Engineer: A phenylalanine on a loop is the only aromatic residue in the site on this target, an ArsR family transcriptional regulator from Alphaproteobacteria.

The target sequence is: MILSVLSALAEPTRLRAMHMLRDGEEHCVCELMQAIGATQSRMSRHMQVLKQAGLVVDRRDAQWVRYRRNSDVPSEVRAVLDAVLAVNFDEERKVA

The starting minibinder is: SREAAIQARVAQYQRSLSGLRTLIRIFNRDLEKIRRSGLVTAKVRSERRQYLDLRAWFREQFALTAAAFRRFLRENGLPESIADQ

A model of the two together, with the target as the first chain:
């Protein structure tokens, strides 16, 4: 379990998606696509990896899929996720 | 206050580096277990490769985070040695 979770988190697109889901709210796949700059097919594959690792849950809403963070993860997984997500990968590294 | 915002950011960096350090220790522990086992089956080789790849990736994240922390400290007039704690 922990190896699959860590592998799912060690990819920039998936890490950015988990950052967006930190608020605990549902996000449409379209919002993830727009913020991250990925196509629907690529974003869907990444979100499926996160779902299979137990990190997100999905809900179909008409023609859309909505994702939120899975709140029922084991405590070790939660601790790892919190540690990884506390890292600010994006804004400070992109300052030129 | 600005000082409070700076201290919150410092704490965030410290938690991040602490968490990354803990993850790397887990990888080292599990890689050592594999080494001591003497097992060389295809499954064990695959797991060893996965651990090695994860350790390399998280070591890079640690290095990047530490560099960002030192940059933040410098920009705000704080001793960069805080990043070594």
């Amino acid at each position: 379990m922990i190896l699959s979770v860590l592998s799912a988190l060690a990819e920039p697109t998936r890490l950015r998606a988990m950052h967006m889901l930190r608020d605990g709210e549902e996000h449409c796949v379209c919002e993830l696509m727009q913020a991250i700059g990925a196509t629907q097919s690529r974003m869907s594959r990444h979100m499926q990896v996160l779902k299979q690792a137990g990190l997100v849950v999905d809900r179909r809403d008409a023609q859309w899929v909505r994702y939120r963070r899975n709140s029922d993860v084991p405590s070790e997984v939660r601790a790892v996720l919190d540690a990884v997500l506390a890292v600010n990968f994006d804004e400070e590294r992109k300052v030129a | 206050s600005r000082e409070a915002a700076i201290q919150a950011r410092v704490a965030q960096y410290q938690r991040s580096l602490s968490g990354l350090r803990t993850l790397i220790r887990i990888f080292n522990r599990d890689l050592e277990k594999i080494r001591r086992s003497g097992l060389v089956t295809a499954k064990v080789r695959s797991e060893r490769r996965q651990y090695l790849d994860l350790r390399a990736w998280f070591r890079e994240q640690f290095a990047l985070t530490a560099a960002a922390f030192r940059r933040f400290l410098r920009e705000n007039g704080l001793p960069e040695s805080i990043a070594d704690q």

Analyst: Every structure and outcome here is computed, so better and worse refer to predictions and never to measured binding. Each step is compared with the parent, the best design so far.

Engineer: What does R9->N do in the binder's first helix?

Analyst: It is predicted to bind about as well as the starting design, which remains the parent. Neither version settles into a reliable position on the target, so there are no contacts to compare.

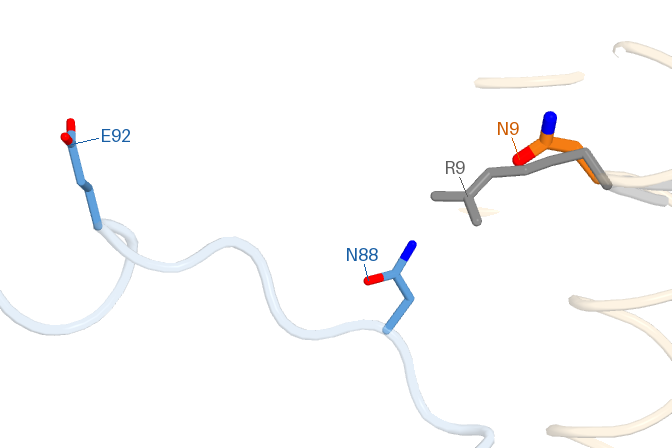
R9->N is shown with the old side chain in gray, the new one in orange, and target N88 and E92 in blue. Dashes in these pictures mark polar contacts in a single prediction; the text goes by what most predictions agree on, which may be fewer bonds.

Engineer: How about L54->F + Q61->E, in the second helix?

Analyst: The pair is expected to enhance affinity greatly, and this becomes the parent. The binder now has a defined placement. Its F54 rests against target L3 and L6, while its E61 lies against target F89 and forms a salt bridge with target K94. An aromatic ring suits the leucines and an acid complements the lysine, but the mutations arrive together, so neither can take sole credit.

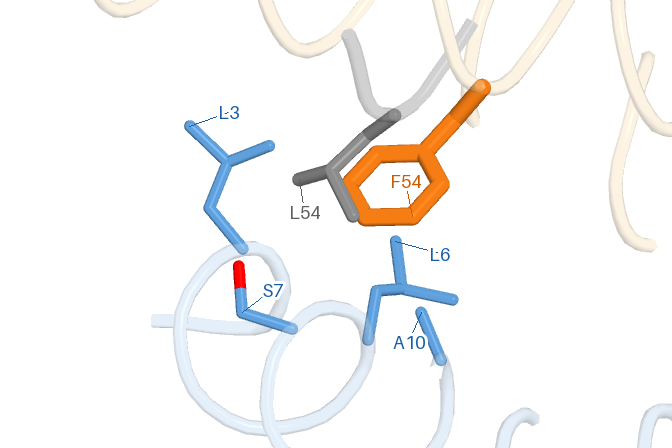
L54->F is shown with target L3, L6, S7 and A10.

Engineer: What happens with L23->F in the first helix?

Analyst: It is computed to be strongly unfavorable. The parent's L23 nestles among target V80, A83 and V84, and with phenylalanine there the binder has no dependable placement. Both side chains are hydrophobic, so the ring is probably too large or the wrong shape.

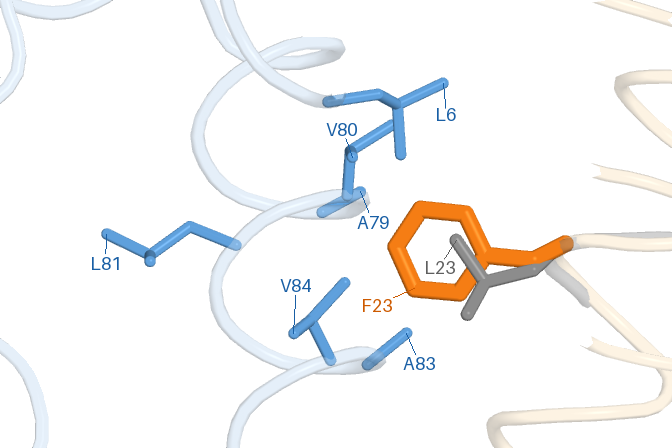
L23->F is laid onto the parent's pose, with target V80, A83 and V84 among the residues drawn.

Engineer: And E61->S?

Analyst: That variant is predicted to bind worse. Serine makes a hydrogen bond to target E92 but gives up both F89 and the K94 salt bridge. Binder T22 gains target A83 and binder F58 gains target L6, while binder Y51 loses target I2. The new contacts apparently do not replace what the longer, charged side chain supplies.

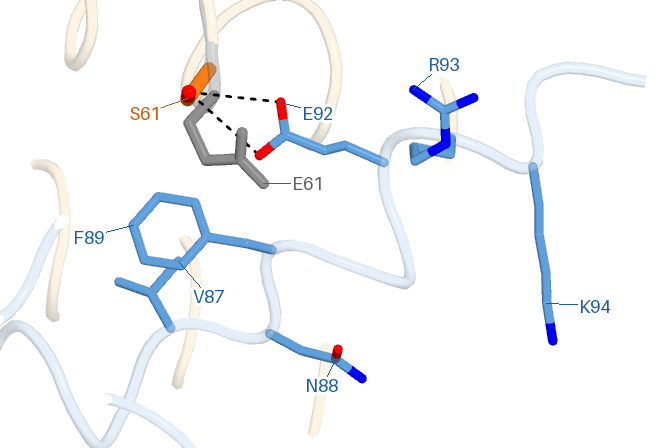
E61->S is shown with target F89, E92 and K94.

Engineer: What does E61->W give?

Analyst: It is expected to reduce affinity. Tryptophan keeps contact with target F89 and adds E92, but cannot form the salt bridge, and binder W57 loses target A10. Covering F89 seems insufficient by itself at this position.

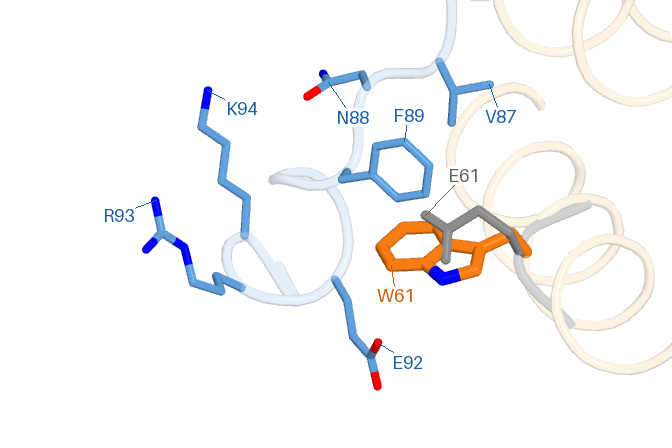
E61->W is shown with target F89, E92 and K94.

Engineer: How does S16->H + E61->Q fare?

Analyst: The combination is predicted to bind far worse. In the first helix, the parent's S16 hydrogen bonds to the target backbone at A86 and N88, whereas histidine only leans on A86. Binder Q61 meets target V87 in place of F89 and K94. Elsewhere, binder I26 gains target E76, target V84 trades binder L23 for F58, and binder W57 loses target A10. Polar interactions vanish at both mutated positions, and either loss could matter.

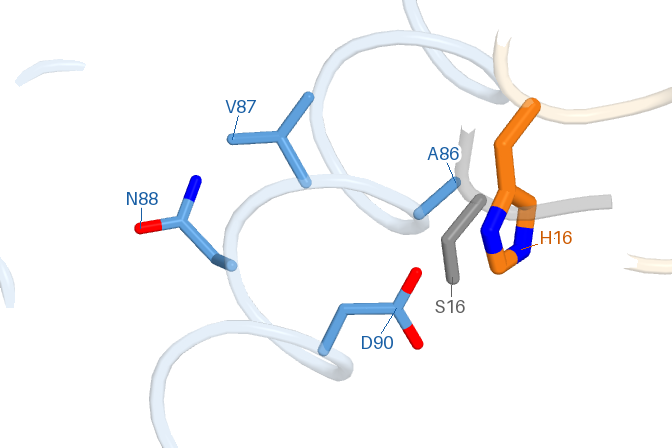
S16->H is shown with target A86, V87, N88 and D90.

Engineer: What about R45->E + W57->Q, both in the second helix?

Analyst: Together they are computed to be roughly neutral, so the parent stays. Binder position 45 has no persistent target contact with either charge. Glutamine gives up the contacts that W57 makes with target A10 and F89, which suggests that they contribute little, although the paired mutation leaves some doubt.

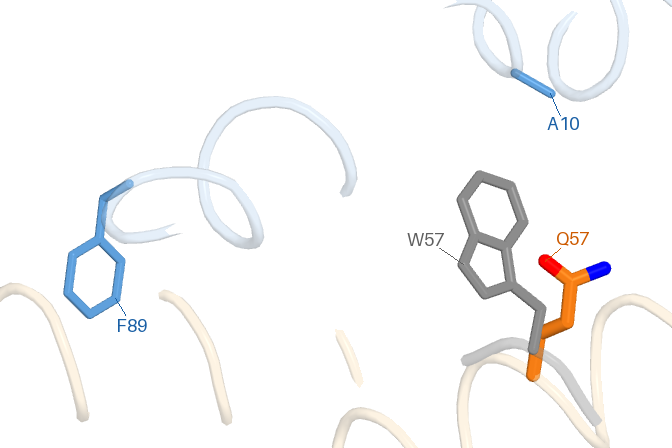
W57->Q is shown with target A10 and F89.

Engineer: And Y13->L + E61->Q?

Analyst: This pair is expected to reduce affinity. Position 13, in the binder's first helix, makes no lasting target contact before or after. Q61 only grazes target V87, without the F89 contact or K94 salt bridge, and binder W57 loses target A10. Glutamine has glutamate's size without its charge, making it the likelier cause, though Y13->L cannot be excluded.

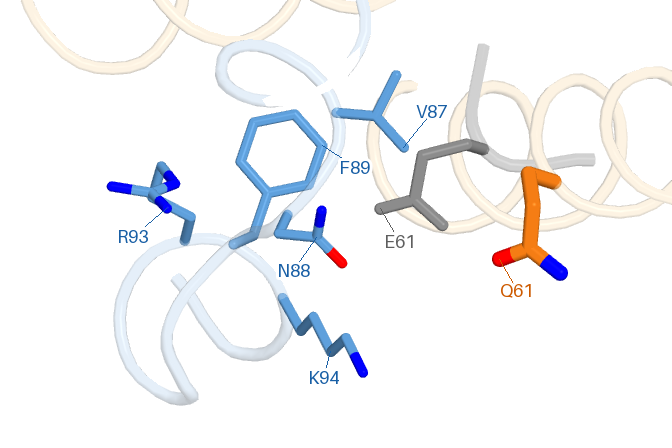
E61->Q is shown with target V87, F89 and K94.

Engineer: What is the outcome for E61->A?

Analyst: It is computed to be highly unfavorable. Alanine reaches neither F89 nor K94 on the target and scarcely meets V87. Binder L64 picks up target E92, but binder Q50 and W57 lose target L3 and A10, respectively. Removing both reach and polarity may loosen the seating of the second helix.

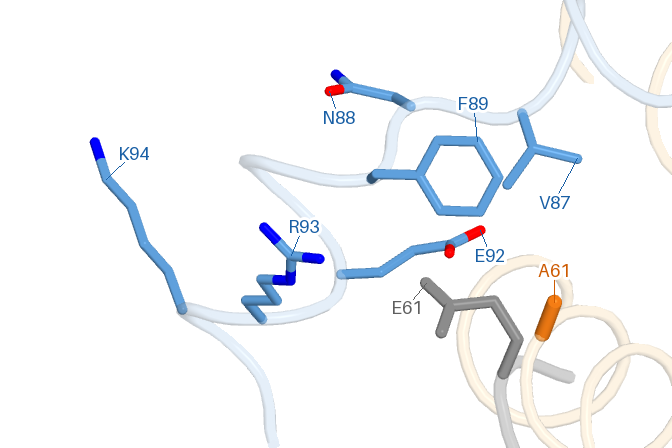
E61->A is shown with target V87, F89 and K94.

Engineer: How does E61->D compare with the parent?

Analyst: It is predicted to bind worse. Aspartate keeps the charge but is one carbon shorter, and it just brushes target V87 while missing F89 and K94. The binder shifts, bringing its Q12 against target F89 and taking its W57 off target A10. Taken together, these variants suggest that position 61 needs glutamate's length as well as its charge.

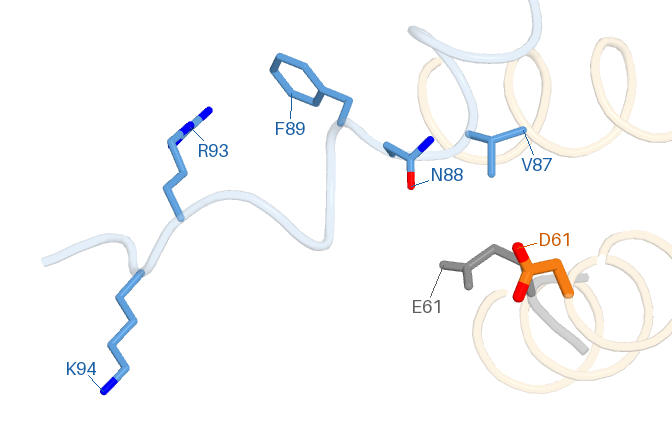
E61->D is shown with target V87, F89 and K94.

Engineer: What comes of E47->L + F58->Y in the second helix?

Analyst: The step is computed to be unfavorable. Binder E47 lies against target M1 and L3, and leucine retains only L3. Binder F58 contacts target F89, whereas tyrosine has just a glancing contact with V84. Binder T22 does gain target A83. The added hydroxyl may sit poorly on this nonpolar surface, but its effect cannot be separated from that of E47->L.

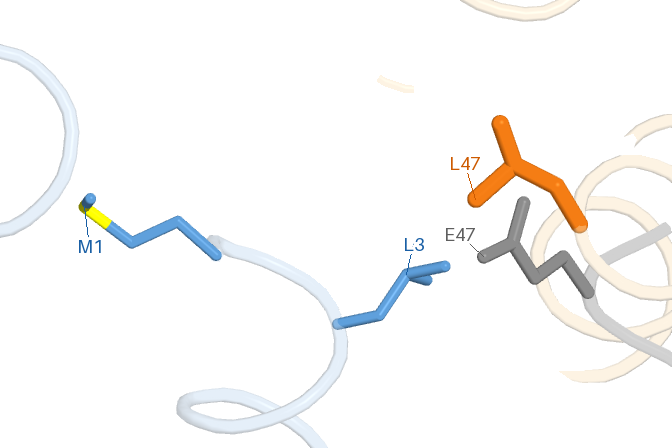
E47->L is shown with target M1 and L3.

Engineer: And F54->V?

Analyst: It is expected to reduce affinity sharply. Valine keeps target L6 but trades L3 for S7 and A10. The binder moves, its W57 meeting target E11, P12 and L15 and its Y51 leaving target I2. A short, branched side chain probably cannot span the two leucines as the ring does.

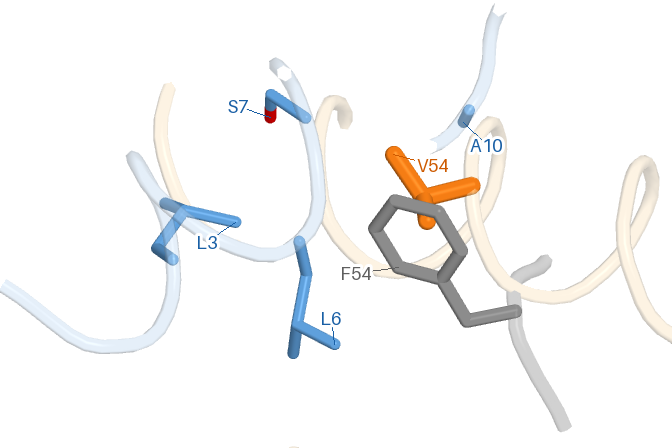
F54->V is shown with target L3, L6, S7 and A10.

Engineer: What does F54->M do?

Analyst: This variant is also predicted to bind far worse. Methionine holds target L6 but loses L3, and binder Y51 again loses target I2. Both replacements at position 54 are hydrophobic and both miss L3, so the ring's broad, rigid face appears to matter.

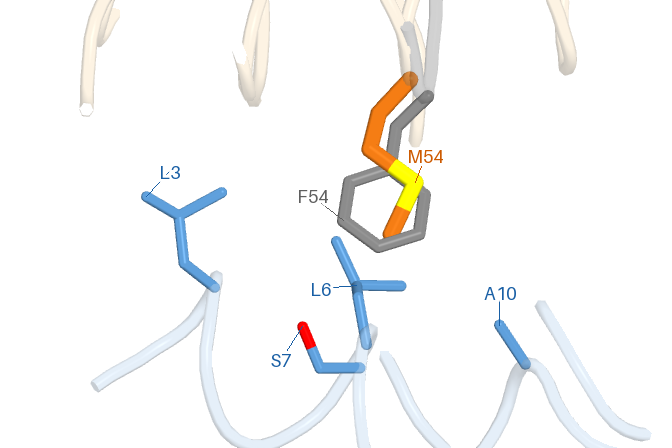
F54->M is shown with target L3, L6, S7 and A10.

Engineer: How about L23->F + F27->W in the first helix?

Analyst: The pair is computed to be very unfavorable. In the parent, L23 sits among target V80, A83 and V84, and binder F27 rests on target L6. With both enlarged, no reliable arrangement of the complex emerges. L23->F does that alone, so this step says little about tryptophan at position 27.

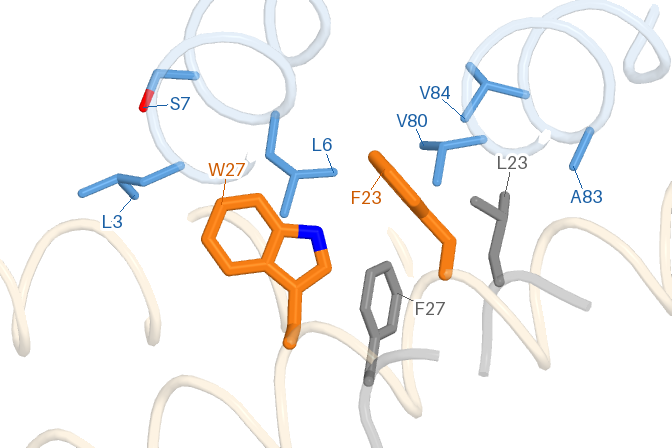
L23->F + F27->W is shown with target L6, V80, A83 and V84.

Engineer: What happens with R29->Y, farther along that helix?

Analyst: It is expected to reduce affinity. Binder R29 forms a salt bridge with target E76, while the uncharged tyrosine finds no stable partner on the target. Losing the charge pair is the likely cost.

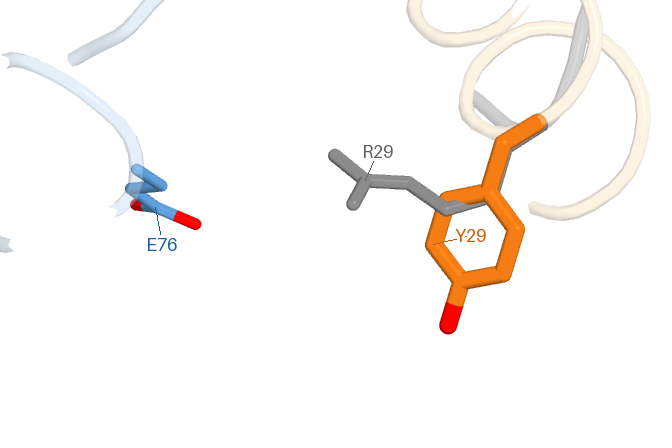
R29->Y is shown with target E76.

Engineer: And R29->D?

Analyst: That one is predicted to bind worse too. The bridge to target E76 disappears and nothing replaces it. Aspartate might be repelled by E76, but the missing positive charge is enough to account for both results at this position.

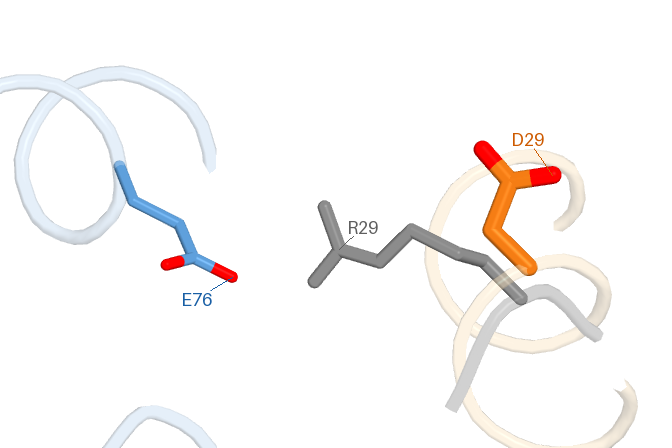
R29->D is shown with target E76.

Engineer: What does F27->V give?

Analyst: It is predicted to bind far better, and it becomes the parent. Valine only skims target L6, where phenylalanine made a fuller contact, and binder Y51 loses target I2. However, binder T22, I26 and F54 gain target A83, V80 and A10, respectively. A plausible reading is that the bulky ring was keeping its neighbors from settling against the target.

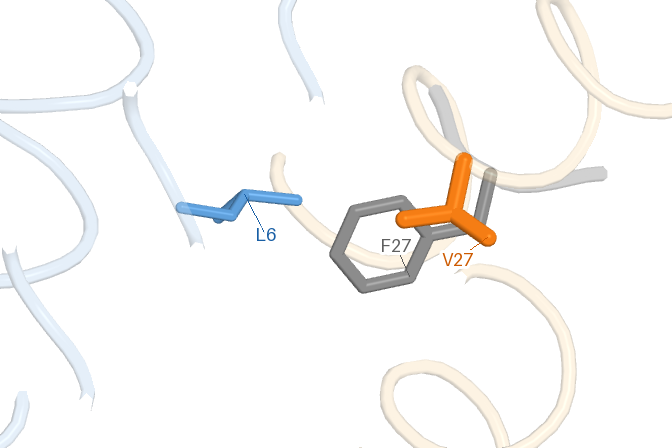
F27->V is shown with target L6.

Engineer: How does W57->F fare on that parent?

Analyst: It is expected to leave affinity about the same, so W57 is retained. Either ring lies against target F89, and tryptophan's extra bulk seems to add little. That agrees with the earlier tolerance of R45->E + W57->Q.

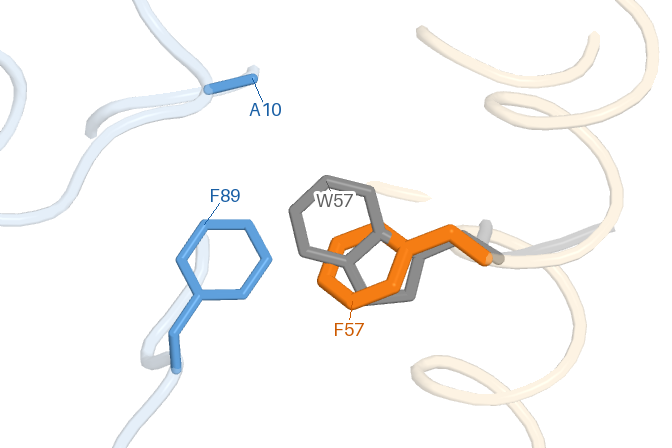
W57->F is shown with target A10 and F89.

Engineer: What about L20->R in the first helix?

Analyst: It is computed to be strongly unfavorable. Binder L20 fits against target V87 and F89, while arginine hardly reaches V87. The binder shifts, and its F54, W57 and F58 lose target L3, F89 and L6, respectively. Binder Y51, W57 and F58 pick up target L6, L15 and V87, in that order. A long, charged side chain is probably hard to accommodate on this hydrophobic patch.

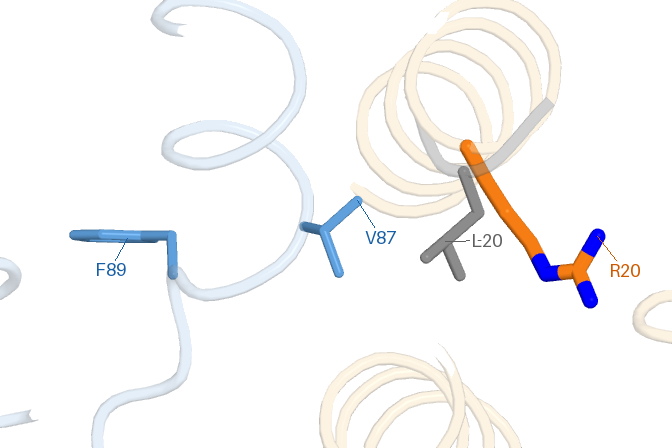
L20->R is shown with target V87 and F89.

Engineer: Which design ranks highest overall?

Analyst: The one carrying F27->V + L54->F + Q61->E, which is predicted to bind far better than the start and has a confidently modelled interface.

Its sequence is: SREAAIQARVAQYQRSLSGLRTLIRIVNRDLEKIRRSGLVTAKVRSERRQYLDFRAWFREEFALTAAAFRRFLRENGLPESIADQ

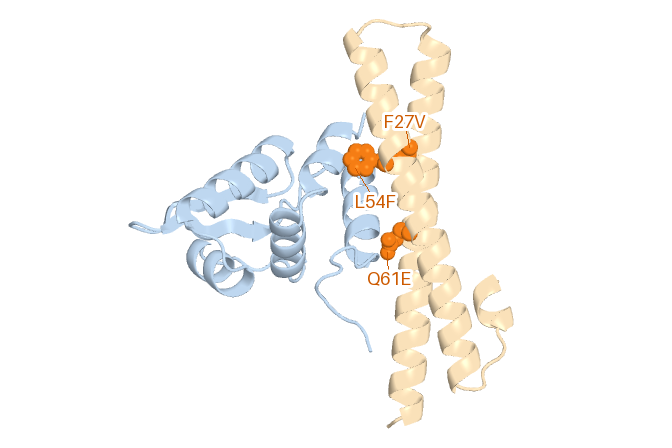
The whole final complex is shown with the target in pale blue, the binder in pale orange, and the side chains from F27->V + L54->F + Q61->E as orange spheres.

Engineer: So what does this target want from a binder?

Analyst: The predictions favor two helices presenting hydrophobic side chains of well-matched size. On the first, leucine at 20 meets target V87 and F89, and leucine at 23 meets target V80, A83 and V84, supported by binder T22 and I26. Valine is preferred to phenylalanine at 27. On the second, phenylalanine at 54 spans target L3, L6 and A10, and phenylalanine at 58 joins target L6 and F89. Binder E47, Q50 and Y51 gather around target L3, while binder position 57 appears tolerant.

Around that core, the predictions favor arginine at 29 opposite target E76, and glutamate at 61. That glutamate lies against target F89 in the final design, although its earlier salt bridge to K94 is not among the final contacts. Serine at 16 hydrogen bonds to the target backbone at A86, but no step isolates its contribution.

The changes they disfavor are arginine at binder position 20, an aromatic ring at 23, a smaller nonaromatic side chain at 54, loss of the positive charge at 29, and a shorter or uncharged side chain at 61.